# A helical minibinder against macrophage migration inhibitory factor

An arginine in a surface loop marked the binding site on macrophage migration inhibitory factor from Acanthomorphata, the target of this 66-residue minibinder. All structures and binding outcomes here were computed, and none was measured.

Target sequence: MPMFTVNTNVAKDAVPAAFLSEATSELAKALRKPAQYVAVQVNPDRMMVFGGKDDPCALCHLGSIGSISGSQEKYTKLLSGLLEKHLGISPDRVYISFEDMAAANVGWNNSTFG

Starting binder: DSSFDEAEFRERARAIKRILREADNADGEEEDELFELYEELFEEFAEDFRANGGDPRELFRWFILD

The binder's first two helices surrounded that residue, target Arg32, while its third lay against target Met1, Ile65, Trp108 and Phe113. Each mutant was compared with the parent sequence, the best design up to that point.

## L65I

Binder Leu65, in the terminal loop, grazed target Ile65. When L65I was introduced, predicted binding held steady. The isoleucine only brushed target Ala103, suggesting a peripheral position.

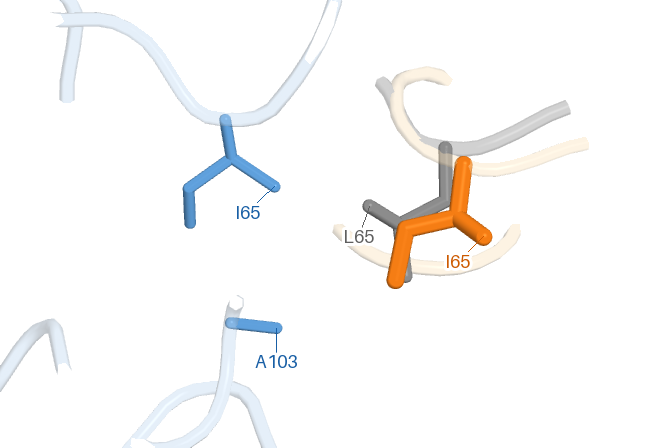
L65I near target Ile65 and Ala103, with the old side chain gray, the new one orange and target residues blue. In every panel, a dashed line is a polar contact in that particular model; the text counts only contacts that most of the models share.

## L20Y + E43D

Binder Leu20, in helix 1, packed against target Arg32, and binder Glu43, in helix 2, skimmed target Gln36. L20Y + E43D had no clear effect on predicted binding. The tyrosine reached target Arg32 and Lys33, and the aspartate hydrogen-bonded to target Gln36. Binder Phe35 lost its packing on the arginine, perhaps offsetting the gains.

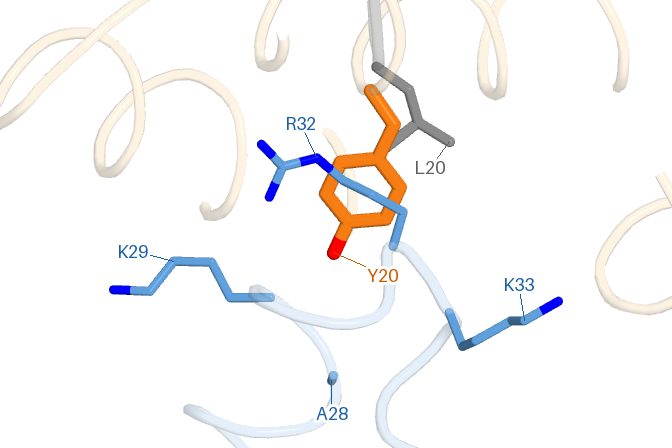
L20Y with target Ala28, Lys29, Arg32 and Lys33.

## Y38E + L59Y

Binder Tyr38, in helix 2, rested on target Pro34, and binder Leu59, in helix 3, lightly touched target Tyr37. Built from the parent sequence, this mutant was the weaker predicted binder. It could not be placed reliably. Glutamate is a poor substitute for a ring against proline, though the added bulk at 59 may also have mattered.

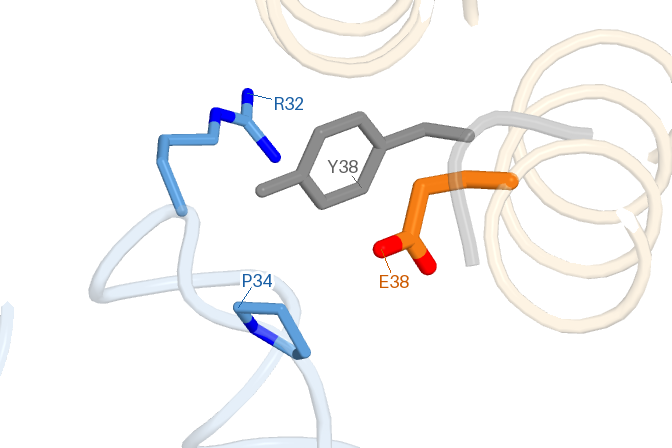
Y38E with target Arg32 and Pro34.

## F35R

Binder Phe35, in helix 2, lay across target Ala28, Lys29 and Arg32. F35R brought a loss in computed affinity. No dependable binding geometry emerged, probably because a positive charge had replaced nonpolar packing beside basic residues.

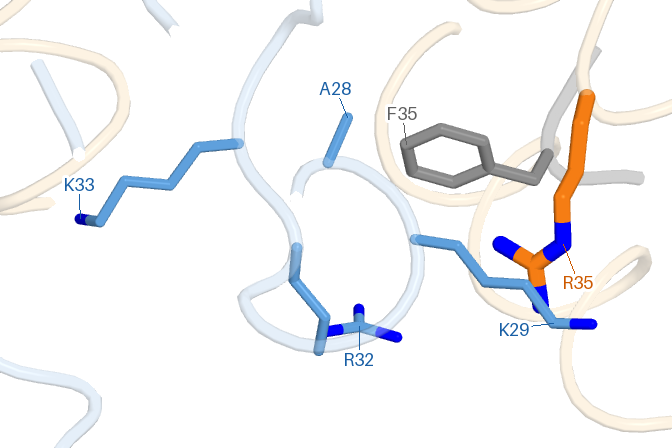
F35R with target Ala28, Lys29, Arg32 and Lys33.

## D24Q + F60M

Binder Asp24, in helix 1, formed a salt bridge with target Arg32, and binder Phe60, in helix 3, packed against target Met1, Ile65 and Phe113. When both substitutions entered the parent sequence, predicted binding declined. The complex was too uncertain to interpret. Neutral glutamine cannot keep a salt bridge, a plausible cause, but neither substitution was tested alone.

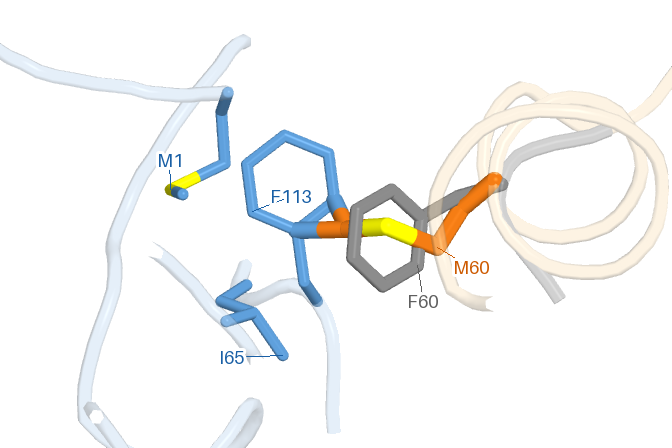
F60M with target Met1, Ile65 and Phe113.

## L65W

Binder Leu65 sat at the fringe of target Ile65. L65W left modelled binding about the same. Tryptophan packed against target Ile65 and Ala103, but extra contact at this edge apparently added little.

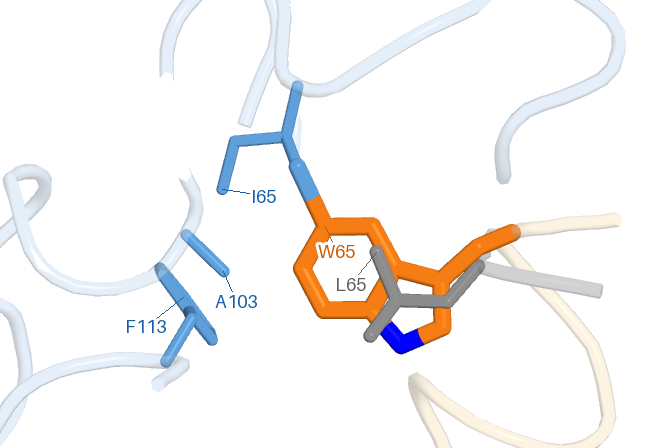
L65W with target Ile65, Ala103 and Phe113.

## D32G + L65Y

Binder Asp32, in helix 2, paired with target Lys29, while binder Leu65 grazed target Ile65. The mutant was predicted to bind neither more strongly nor more weakly than the parent sequence. Both new residues only brushed those partners, and packing on target Lys33 and Gln36 was lost elsewhere. The lysine salt bridge therefore seemed dispensable.

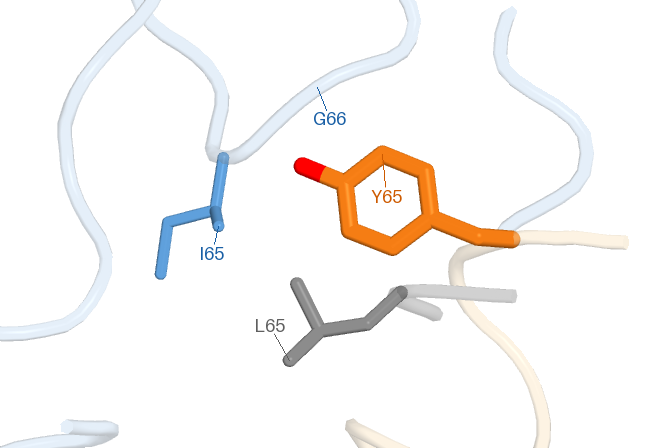
L65Y near target Ile65 and Gly66, with the old binder overlaid on the new pose.

## E31R + D32Q

In helix 2, binder Glu31 and Asp32 formed salt bridges with target Arg32 and Lys29, respectively. E31R + D32Q showed a drop in predicted affinity. Its position on the target was unresolved. Since the charge at binder position 32 had been removed before without penalty, repulsion between the new arginine and target Arg32 was the likelier cause.

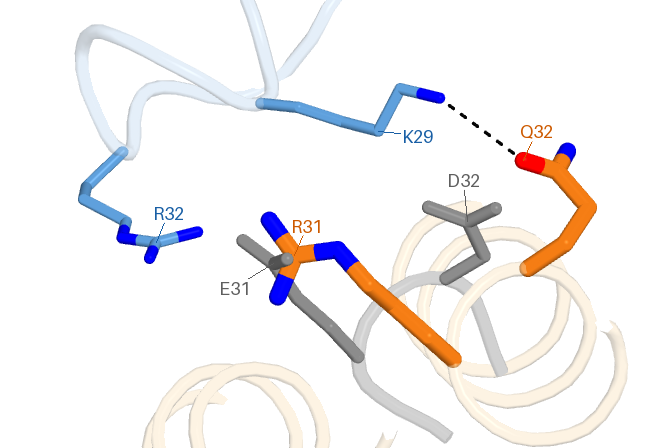
E31R + D32Q with target Lys29 and Arg32.

## D24S

Binder Asp24 was salt-bridged to target Arg32. With D24S in the parent sequence, computed binding declined. No trustworthy complex was obtained. Serine is short and uncharged, so this lone substitution suggested that the aspartate's salt bridge helped anchor the binder.

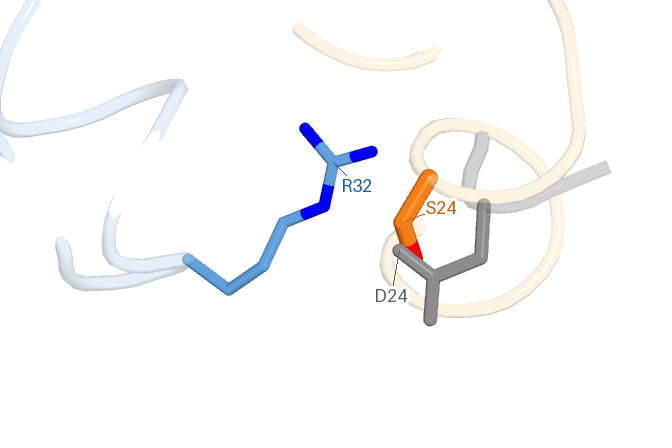
D24S beside target Arg32, with the mutant overlaid on the earlier design's pose.

## F60I

The ring of binder Phe60 touched target Met1, Ile65 and Phe113. F60I made no appreciable difference to predicted binding. Of these, isoleucine kept only Phe113, while binder Glu39 gained packing on target Pro34. The ring was apparently unnecessary.

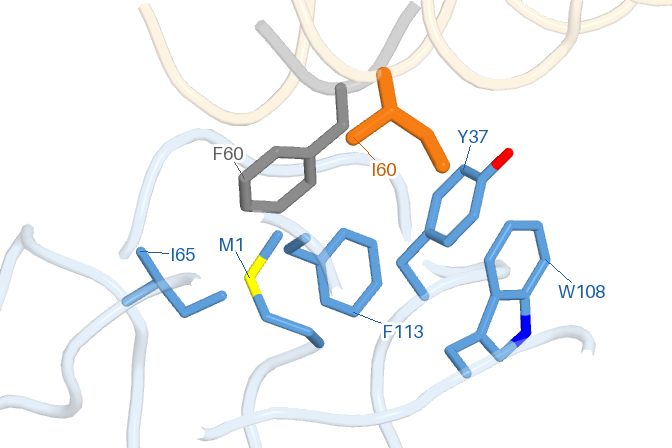
F60I with target Met1, Tyr37, Ile65, Trp108 and Phe113.

## L20D + D24E

Binder Leu20 packed on target Arg32, and binder Asp24 paired with its charge. Against the parent sequence, this mutant was the weaker binder in the predictions. Its placement was uncertain despite the extra negative charge. Lost nonpolar packing, crowded carboxylates or glutamate's longer reach could each have contributed.

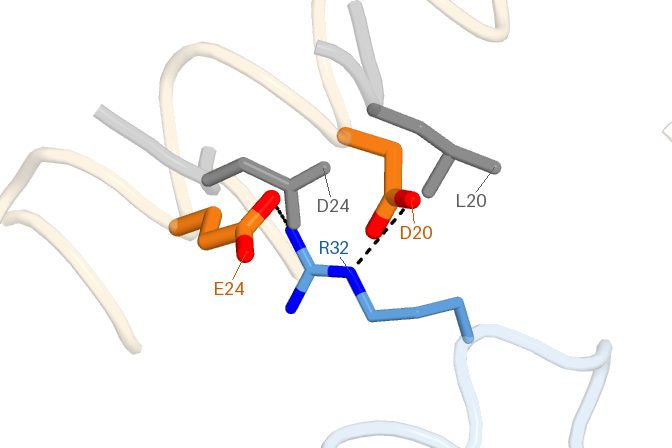
L20D + D24E beside target Arg32.

## R57M + L59V

In helix 3, binder Arg57 skimmed target Ser111, Thr112 and Gly114, and binder Leu59 grazed target Tyr37. R57M + L59V gave a gain in predicted affinity and became the parent sequence. Methionine packed against target Trp108, Thr112 and Phe113, while valine remained marginal. Binder Phe60 and Ile64 also settled against target Tyr37. A flexible, nonpolar side chain plausibly suited the aromatic patch better than arginine, although valine's share was not separated.

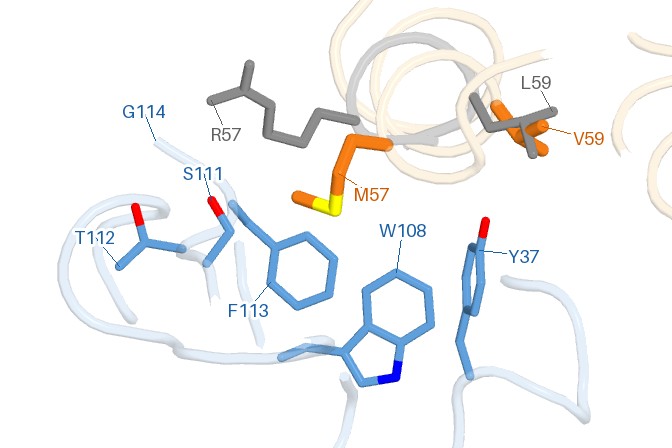
R57M + L59V with target Tyr37, Trp108 and Ser111 through Gly114.

## L20F + L65F

Binder Leu20 lay against target Arg32, and binder Leu65 brushed target Ile65 and Phe113. When L20F + L65F was added to the parent sequence, predicted binding fell. No reliable arrangement was found. Both positions had accepted aromatic residues in earlier mutants, so the contacts left this unexplained.

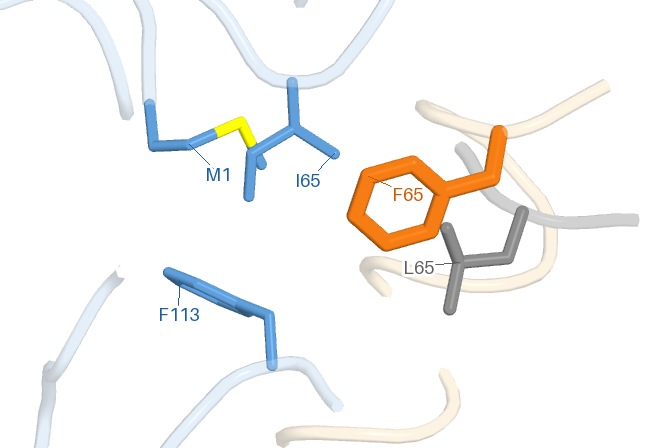
L65F with target Met1, Ile65 and Phe113.

## F4E

Binder Phe4, in the N-terminal loop, had no lasting contact with the target. F4E left expected binding essentially unchanged. Glutamate likewise stayed clear of the interface.

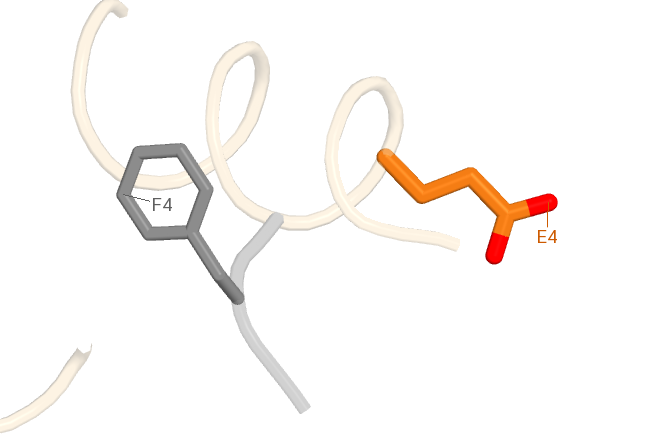
F4E, with the old binder overlaid on the new pose and no target residue near enough to draw.

## Y38F + E39Q

In helix 2, binder Tyr38 rested on target Pro34, while binder Glu39 touched target Pro34 and Ala35 and hydrogen-bonded to the alanine's backbone. This mutant was the stronger predicted binder and became the parent sequence. Phenylalanine retained the proline contact, and glutamine kept the packing and hydrogen bond at target Ala35. With contacts so similar, the reason was unclear, but shedding a hydroxyl and a charge may have made this surface easier to bury.

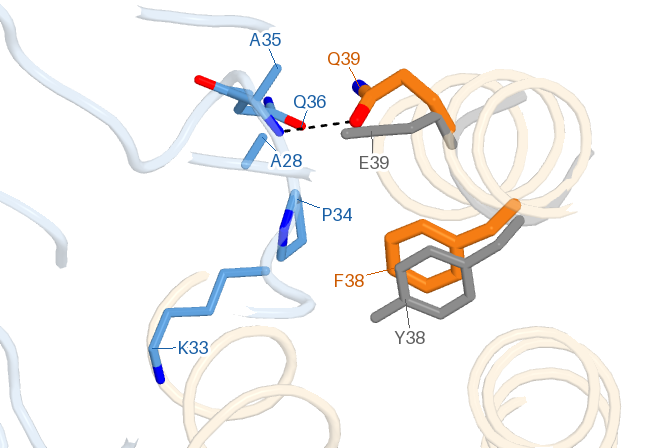
Y38F + E39Q with target Ala28 and Lys33 through Gln36.

## F60A

Binder Phe60 now packed against target Met1, Tyr37, Ile65 and Phe113, and its backbone hydrogen-bonded to that tyrosine. F60A produced a gain in computed affinity and was carried forward. Alanine kept the hydrogen bond and packed against target Tyr37, Trp108 and Phe113. Binder Met57 gained contact with target Ser111, binder Arg61 bonded to the backbone of target Phe113, and binder Phe63 reached target Pro34. A methyl group may have let helix 3 seat more closely than the larger residues tried here.

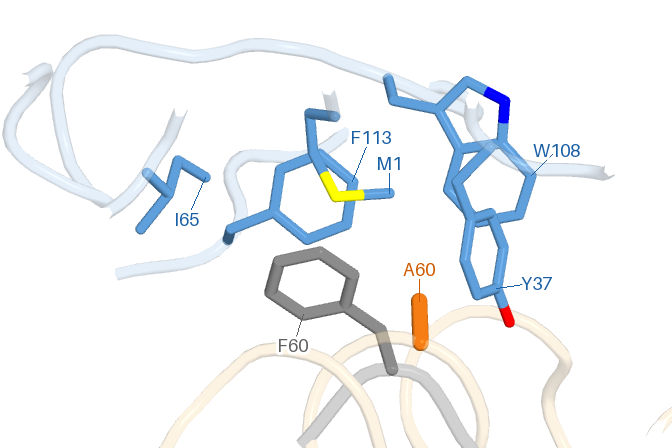
F60A with target Met1, Tyr37, Ile65, Trp108 and Phe113.

## E31D + W62Y

Binder Glu31 both packed against and salt-bridged target Arg32, whereas binder Trp62, in helix 3, made no persistent target contact. With both substitutions in the parent sequence, predicted binding held steady. Aspartate preserved the salt bridge, tyrosine stayed off the target, and binder Gln39 and Glu43 gained hydrogen bonds to target Gln36. Charge seemed to matter more than length at position 31.

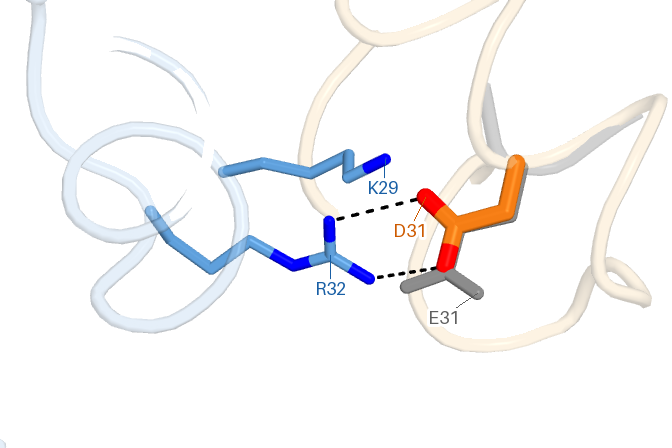
E31D with target Lys29 and Arg32.

## L20M + F35S

Binder Leu20 packed against target Arg32, and binder Phe35 covered target Ala28, Lys29 and Arg32. L20M + F35S weakened predicted binding. Methionine maintained the arginine contact, but serine reached only target Lys29. New contacts from binder Gln39 to target Lys33 and Pro34 did not compensate. As with F35R, losing the ring was the likely cause.

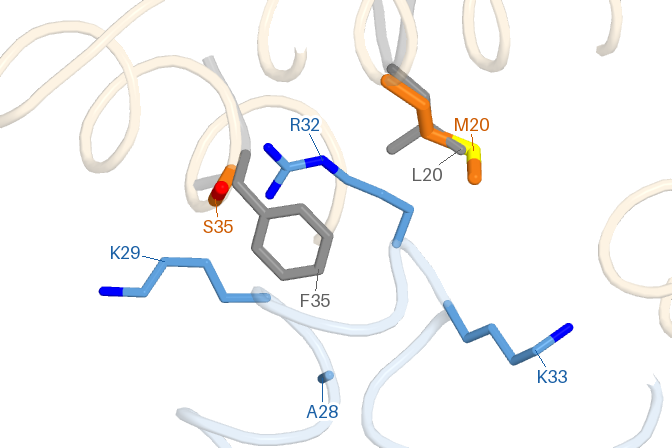
L20M + F35S with target Ala28, Lys29, Arg32 and Lys33.

## The resulting design

The best design carried Y38F + E39Q + R57M + L59V + F60A. It was predicted to bind far better than the starting binder, with a confidently modelled interface.

Final binder: DSSFDEAEFRERARAIKRILREADNADGEEEDELFELFQELFEEFAEDFRANGGDPMEVARWFILD

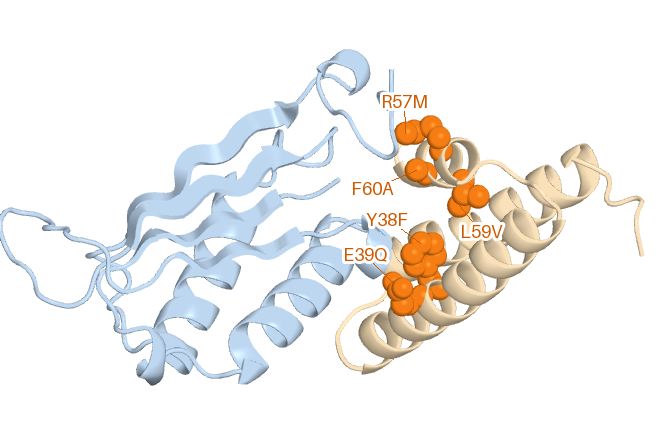
The final complex, with the target pale blue, the binder pale orange and the substituted side chains as orange spheres.

## What the target wanted from a binder

Around target Arg32, the predictions favored aspartate at binder position 24, either acidic residue at 31, and packing from binder Leu20 and Phe35. Along target Pro34 to Tyr37, they favored phenylalanine at binder position 38 together with glutamine at 39, alongside the untested binder Phe42.

Against target Tyr37, Trp108 and Phe113, they favored a small alanine at binder position 60 and a nonpolar methionine at 57, the latter tested only with valine at 59. Binder Arg61 supplied hydrogen bonds to the target backbone, and binder Ile64 covered target Met1 and Ile65.

The predictions argued against neutralizing binder Asp24, replacing the ring of binder Phe35, or placing positive charge beside target Arg32. Extra bulk at binder position 65 offered no predicted benefit.